Designing a minibinder against an McjB domain

The surface this binder covers is a patchwork of helices, strands and loops, with nonpolar side chains lying among polar and positively charged ones. It belongs to the microcin J25-processing protein McjB C-terminal domain-containing protein from Actinomycetes. Every structure and binding outcome here comes from computational prediction rather than measurement.

Target sequence: MTTPSALVRPSDVPFPRRLAARLALAVAFPLALLPPHRLRAVLAVLRRGAAPASYERAGAARRAVCAVSLYCAGPRGCLPRSLGTALLCRFGGCWPTWCTGVRKVPPFSAHAWVEAEGRPVDEGVPDDYFGRLLTVAPGPSPRKRPLP

Starting minibinder, 94 residues: DEYEEEAKEFIKAFKEWAKNTESAKDIKEGAEGLFEFLILFNYSLKSILKLMEVFVKKIKSKKALKLFKKLKKAYKKGDEDEFYDLVEKIFRSA

In silico complex, binder last:
């Protein structure tokens, strides 16, 4: 059970970060109501212009989202948690790979998470634990363009 | 149908996994988990019906098969409350 909020407390995350996480979730929860194909289309637009997120930045974003929302911290919250994490990263100009897929090790389950630097962020699993099925990865970094 | 195609990937993965799984309890837990995922991600009733078809065929329970026939009827009627009630009954019967 996740009711005691012992995993990530609001006081463990600075106030400006908590505010940004709440704003990200204010967008994420309505997005979570979209049909899957429309959700992925919206995310494909939102990721435009964002640099790939570092593991550290995606992790900080995920922790902030979980600090301000018990639902996102819980077992049924993977969709808004993953969306909030990606959006909070986007506010800072970066994008993690937003993932959906499956765990085939018993018990079988479907999951939504984010990846950065090729590995799941703070999911507590080995890097190859999930089978990715549908993803929205970052595009090329603007700072990597040859002319500036 | 874009919903059906997307759900196909998840249902296909479940079917392949279940094919190699001997534990009825694990198969039930997996199907229940995927059912919750399909609901949380706003997949169609058709997607859920397809999952239940795969599950019922795998567990080969006479009671679950009878309930699944009722589930198909509820789907055709568009009776969502009855549909979800029957899904729960199928899981409980397994």
């Amino acid at each position: 059970m996740t009711t005691p909020s012992a995993l990530v407390r609001p006081s463990d995350v600075p106030f400006p970060r908590r505010l940004a996480a709440r704003l990200a979730l204010a967008v994420a929860f309505p997005l979570a109501l979209l049909p899957p194909h429309r959700l992925r289309a919206v995310l494909a637009v939102l990721r435009r212009g964002a640099a790939p997120a570092s593991y550290e930045r995606a992790g900080a974003a995920r922790r902030a989202v979980c600090a301000v929302s018990l639902y996102c911290a819980g077992p049924r919250g993977c969709l808004p948690r993953s969306l909030g994490t990606a959006l909070l990263c986007r506010f800072g100009g970066c994008w993690p790979t937003w993932c959906t897929g499956v765990r085939k090790v018993p018990p079988f389950s479907a999951h939504a998470w984010v990846e950065a630097e090729g590995r799941p962020v703070d999911e507590g699993v080995p890097d190859d634990y999930f089978g990715r099925l549908l993803t929205v990865a970052p595009g090329p970094s603007p700072r990597k363009r040859p002319l500036p | 149908d874009e919903y059906e195609e997307e759900a196909k990937e998840f249902i296909k993965a479940f079917k392949e996994w279940a094919k190699n799984t001997e534990s009825a309890k694990d198969i039930k837990e997996g199907a229940e988990g995927l059912f919750e995922f399909l609901i949380l991600f706003n997949y169609s009733l058709k997607s859920i019906l397809k999952l239940m078809e795969v599950f019922v065929k795998k567990i080969k329970s006479k009671k679950a098969l009878k309930l699944f026939k009722k589930l198909k009827k509820a789907y055709k009627k568009g009776d969502e409350d009855e549909f979800y009630d029957l899904v729960e009954k199928i899981f409980r019967s397994a």

Each trial makes one or more substitutions in the parent sequence, the best binder so far, and is compared with it.

What happens when phenylalanine 10, in the binder's first helix, changes to methionine?

Prediction: The effect is strongly negative. Binder Phe10 rests against target Thr100, Gly101, Val102, Ala110 and Leu133, whereas the variant cannot be placed reliably. Methionine is also nonpolar, so this strand surface probably favors the breadth and rigidity of a ring.

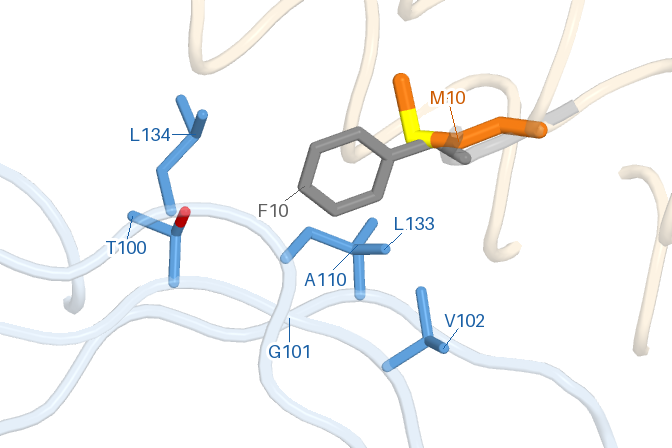
Phenylalanine 10 to methionine, with the old side chain gray, the new one orange, and target residues including Thr100, Val102 and Leu133 blue. Here and below, any dashes link polar atoms that lie close in one sampled model; the discussion ignores those that don't recur across predictions.

What about glutamate 6 to aspartate, together with phenylalanine 41 to methionine?

Prediction: The pair is expected to help. In the first helix, the shorter Asp6 keeps the salt bridge to target Arg40 and the contact with Leu134 but leaves Pro36. In the second, Met41 retains target Leu79 and lets go of Ala112, while binder Phe37 gains target Thr100. Smaller side chains may let the helices settle better, though neither substitution is tested alone. Both enter the parent sequence.

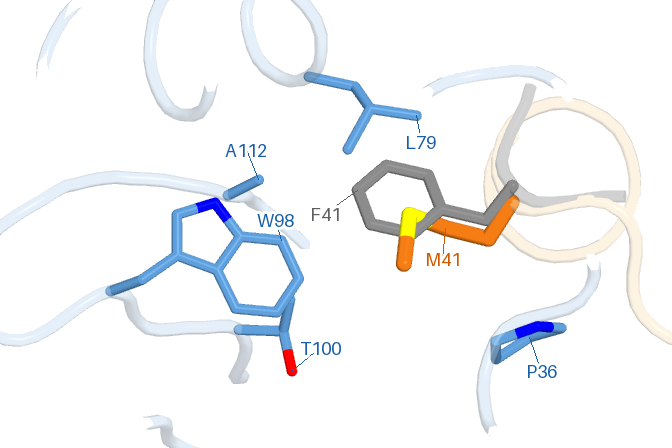
Phenylalanine 41 to methionine, near target Leu79, Trp98 and Ala112.

How does the binder respond to glutamate 2 to leucine and phenylalanine 37 to isoleucine?

Prediction: It becomes a much poorer predicted binder, with no dependable docking arrangement. Binder Glu2 has no regular partner, but Phe37, in the second helix, lies against target Thr100, Ala110 and His111. That makes the missing ring the likelier cause.

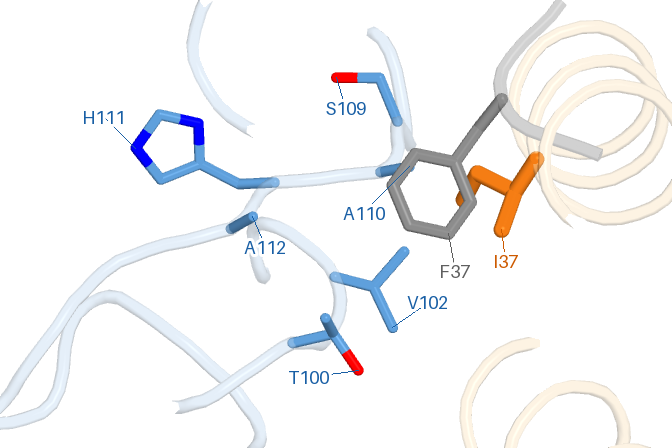
Phenylalanine 37 to isoleucine, beside target Thr100, Ala110 and His111.

What follows from glutamate 2 to tyrosine, tyrosine 3 to histidine and aspartate 6 to phenylalanine?

Prediction: The trio is expected to hurt badly. In the parent sequence, Glu2 is mostly free, Tyr3 leans on target His37, and Asp6 pairs with target Arg40. The variant's position on the target is uncertain. Phenylalanine cannot form that salt bridge, which may account for part of the loss.

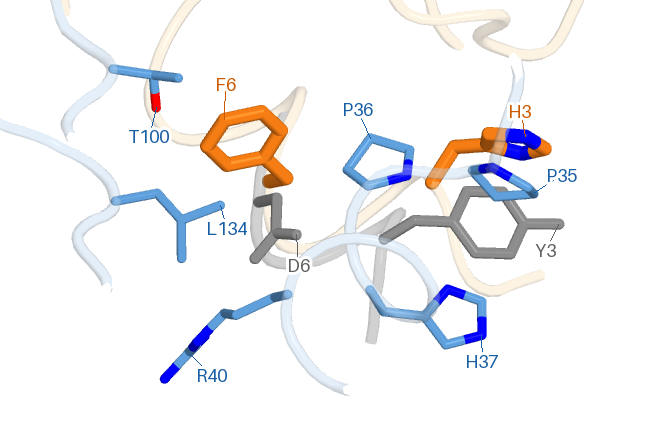
Aspartate 6 to phenylalanine and tyrosine 3 to histidine, near target His37, Arg40 and Leu134.

What if glutamate 29 changes to lysine and asparagine 42 to phenylalanine?

Prediction: The variant is predicted to bind far more weakly, and no convincing complex emerges. Binder Glu29 only grazes target Pro107. Binder Asn42, in the loop after the second helix, hydrogen bonds to the backbone of target Ala32, Leu33 and Leu34. A phenyl ring lacks asparagine's polar amide, a plausible reason for the drop.

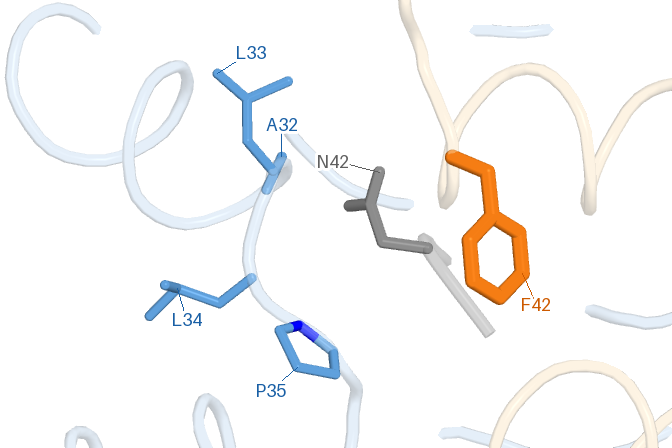
Asparagine 42 to phenylalanine, alongside target Ala32, Leu33 and Leu34.

How do tyrosine 3 to aspartate, glutamate 9 to glutamine and glycine 33 to aspartate fare together?

Prediction: Their predicted effect is positive. Where binder Tyr3 simply touches target His37, Asp3 hydrogen bonds to its side chain and backbone and also meets target Pro36. Binder Gly33 has no lasting contact, but Asp33 hydrogen bonds from the second helix to target Ser109 and the Ala110 backbone. Position 9 still skims target Leu133 and Leu134, and binder Phe10 now reaches Leu134. The new hydrogen bonds are a reasonable explanation, although the credit belongs to the set. All three substitutions carry forward.

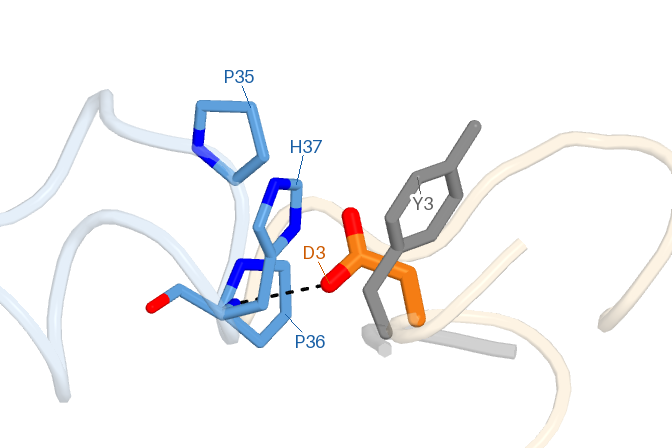
Tyrosine 3 to aspartate, next to target Pro35, Pro36 and His37.

What comes of leucine 34 to isoleucine plus phenylalanine 37 to methionine?

Prediction: This is predicted to be very harmful. Binder Leu34 normally meets target Phe108, and Phe37 covers target Thr100, Ala110 and His111, but the variant finds no clear seat. Both replacements are nonpolar, suggesting that shape matters along this helix.

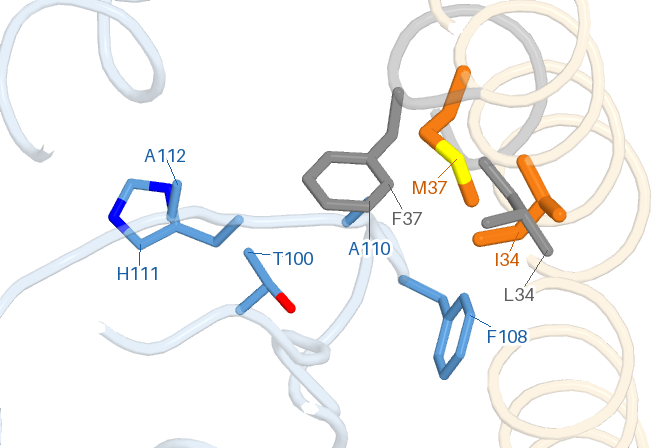
Leucine 34 to isoleucine and phenylalanine 37 to methionine, near target Phe108, Ala110 and His111.

What is the effect of glycine 30 to leucine with aspartate 33 to tryptophan?

Prediction: Binding is expected to be much weaker. Binder Gly30 brushes target Phe108, while Leu30 finds no consistent partner. Trp33 trades the hydrogen bonds to target Ser109 and Ala110 for contact with Val102 and Phe108. The binder shifts, its Phe10 leaving target Thr100 and Gly101 as its Phe37 gains Gly101 and Leu133. The added bulk may push the helices out of place.

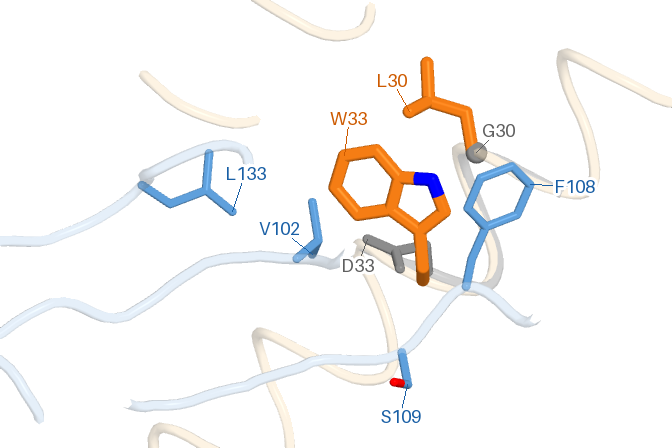
Glycine 30 to leucine and aspartate 33 to tryptophan, with the parent overlaid on the variant near target Val102, Phe108 and Ser109.

And aspartate 3 to asparagine, paired with asparagine 42 to leucine?

Prediction: The predicted effect is sharply negative, leaving the binding arrangement unresolved. The pair removes the charge beside target His37 and the amide beside the backbone of target Ala32 and Leu34. Disturbed hydrogen bonding at either site could be responsible.

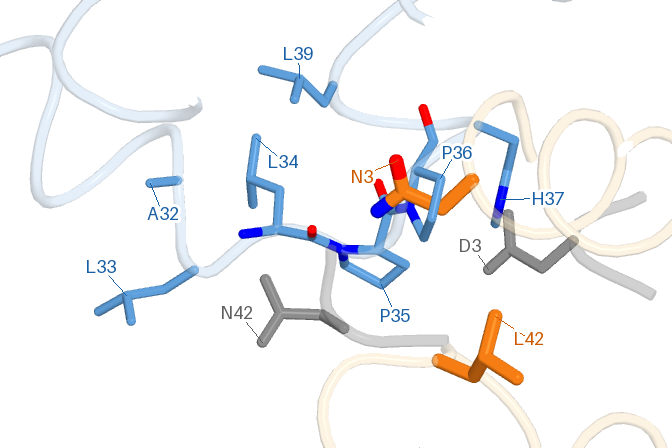
Aspartate 3 to asparagine and asparagine 42 to leucine, overlaid on the parent's pose near target Ala32, Leu34 and His37.

What does tryptophan 17 to methionine do on its own?

Prediction: The design is predicted to bind more tightly. In the parent sequence, Trp17 of the first helix touches only target Phe108. Met17 keeps that contact and adds Lys104, Val105 and Pro106 of the same target loop, although binder Ala13 loses Phe108. A slim, flexible chain may follow the loop more easily than a rigid ring. Met17 joins the parent sequence.

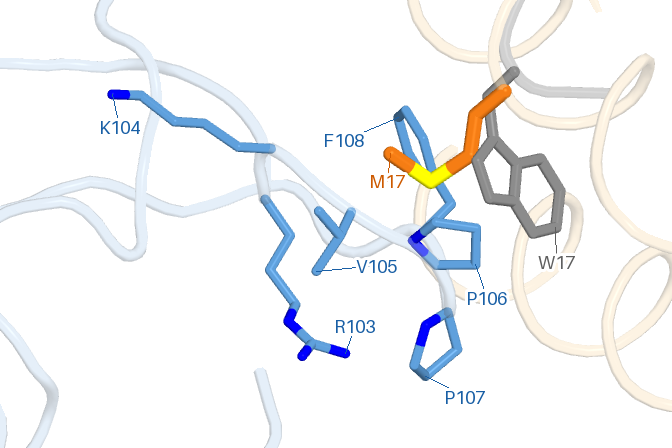
Tryptophan 17 to methionine, beside the target stretch from Arg103 to Phe108.

What happens with methionine 17 to phenylalanine, leucine 40 to phenylalanine and asparagine 42 to histidine?

Prediction: The result is a poorer predicted binder. Phe17 meets the same loop residues as Met17, and Phe40 adds target Arg76 to the existing Leu79 contact. His42 still touches target Leu33 but lacks the backbone hydrogen bonds to Ala32 and Leu34, and binder Asp33 loses its bond to target Ser109. These polar losses may outweigh the extra packing.

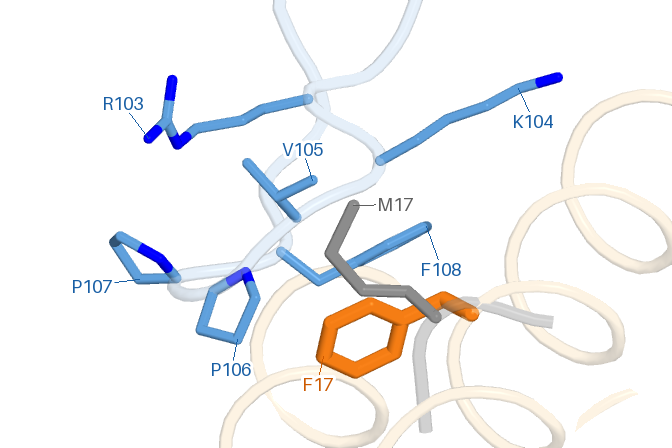
Methionine 17 to phenylalanine, near target Lys104, Val105, Pro106 and Phe108.

How about aspartate 3 to serine and phenylalanine 37 to methionine?

Prediction: Together they are expected to hurt greatly. Ser3 keeps a hydrogen bond to target His37 but loses its backbone and Pro36. Met37 holds target Ala110 and His111 but not Thr100, and binder Leu40 and Met41 both leave target Leu79. The Phe37 ring may help seat the end of the second helix.

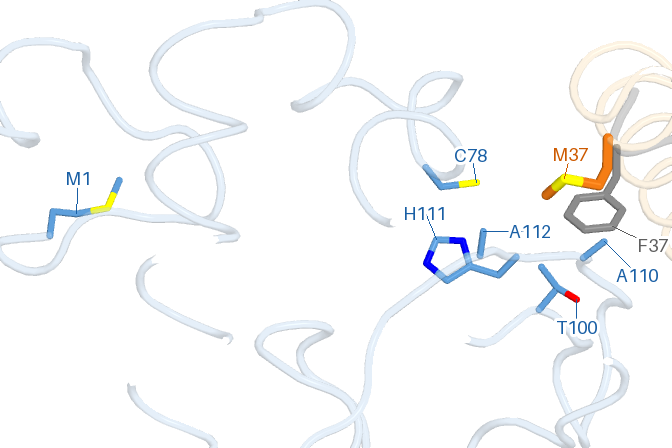
Phenylalanine 37 to methionine, among target Thr100, Ala110, His111 and Ala112.

Where do glutamine 9 to histidine and phenylalanine 10 to tyrosine lead?

Prediction: They are predicted to be harmless, with no clear gain. Position 9 stays at the fringe, near target Leu133. Tyr10 keeps target Leu133 and Leu134 and hydrogen bonds to Thr100, perhaps offsetting lost contact with Gly101 and Val102. This fits a preference for an aromatic ring here. The parent sequence is unchanged.

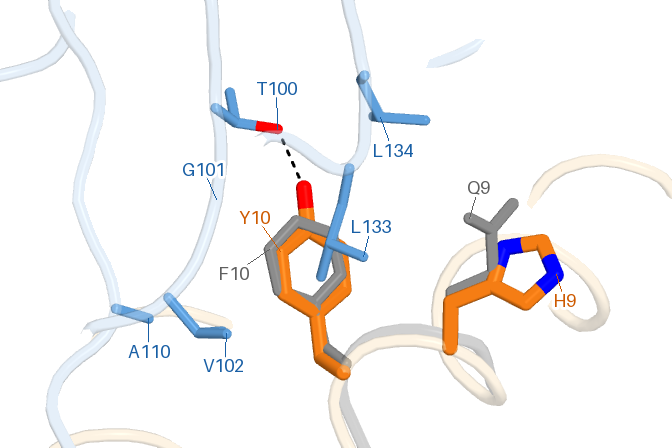
Glutamine 9 to histidine and phenylalanine 10 to tyrosine, near target Thr100, Leu133 and Leu134.

What if phenylalanine 10 to tyrosine comes with leucine 34 to phenylalanine and glutamate 36 to aspartate?

Prediction: Predicted binding is far weaker. Tyr10 again hydrogen bonds to target Thr100, Phe34 spreads from target Phe108 onto Val102 and Ser109, and Asp36 loses a faint contact with target Arg76. Binder Met17 slips off target Val105 and Pro106. Since Tyr10 is tolerated in the previous trial, suspicion falls on the others, particularly the bulkier Phe34.

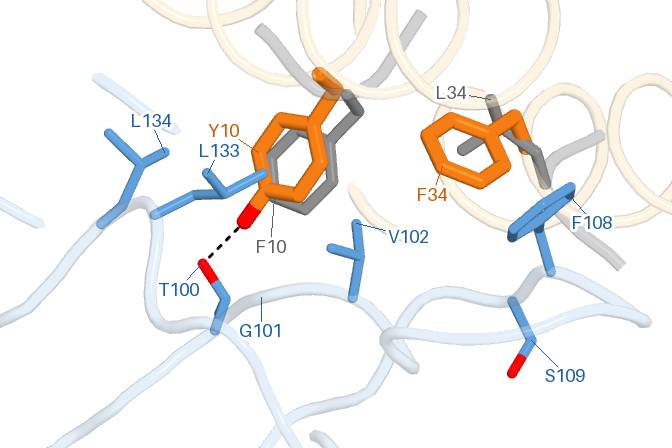
Phenylalanine 10 to tyrosine and leucine 34 to phenylalanine, around target Thr100, Val102 and Phe108.

What results from phenylalanine 14 to tyrosine and leucine 34 to isoleucine?

Prediction: This is a far poorer predicted binder. Both positions still touch target Phe108, and Ile34 adds target Ala110. However, binder Met17 loses target Val105 and Pro106, and binder Asp33 its hydrogen bond to target Ser109. The fit around Phe108 may be delicate, though these modest changes do not fully explain so large a drop.

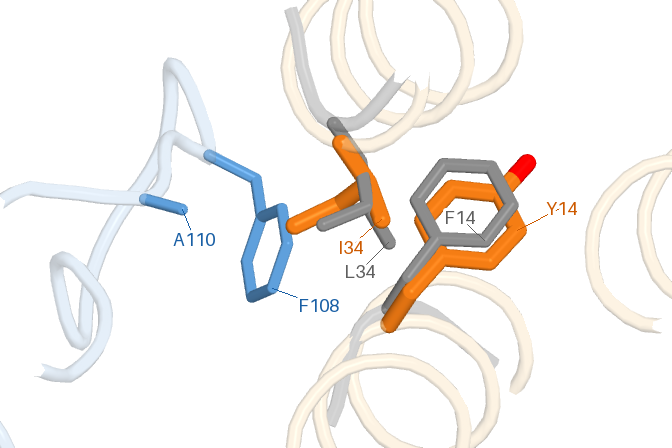
Phenylalanine 14 to tyrosine and leucine 34 to isoleucine, beside target Phe108 and Ala110.

How do serine 23 to aspartate, tyrosine 43 to phenylalanine and isoleucine 90 to methionine affect the design?

Prediction: The expected effect is about neutral. Binder positions 23, in a loop, and 90, in the fifth helix, make no persistent target contact before or after. Phe43 rests on target Pro36 as Tyr43 does, so the hydroxyl looks dispensable. Elsewhere, binder Gln9 and Met41 gain contacts while Asp3 and Asp33 lose some. The substitutions are not kept.

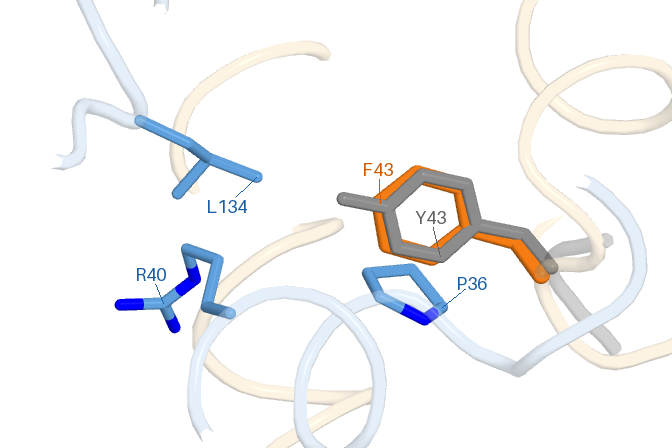
Tyrosine 43 to phenylalanine, near target Pro36, Arg40 and Leu134.

The best design overall comes from the tryptophan 17 to methionine trial and is a far better predicted binder than the start, with a confidently modelled interface. Its new residues are Asp3, Asp6, Gln9, Met17, Asp33 and Met41.

Final sequence: DEDEEDAKQFIKAFKEMAKNTESAKDIKEGAEDLFEFLILMNYSLKSILKLMEVFVKKIKSKKALKLFKKLKKAYKKGDEDEFYDLVEKIFRSA

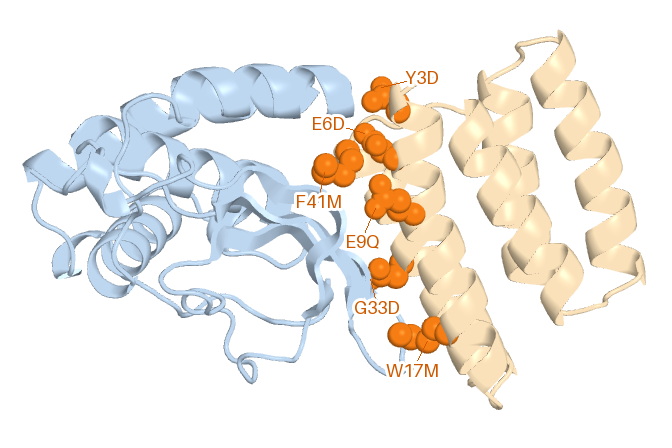
The final complex, with the target pale blue, the binder pale orange, and side chains that differ from the start as orange spheres.

The predictions favor an aromatic center on the target's strands: phenylalanine or possibly tyrosine at binder position 10, and phenylalanine at 37. Around target Phe108 and its loop, they favor binder Phe14, Leu34 and a flexible Met17. Binder Leu40 and Met41 cover target Leu79, and a ring at 43 covers target Pro36.

Short polar side chains complete the preferred interface: binder Asp3 at target His37, Asp6 at target Arg40, Asp33 at target Ser109 and Ala110, and Asn42 at the target backbone around Leu33. The predictions argue against removing the central rings, adding bulk at 30 and 33, reshaping Leu34, or exchanging those polar residues for greasy ones. Only positions 10 and 17 are tested alone, so the other preferences are inferred from combined substitutions.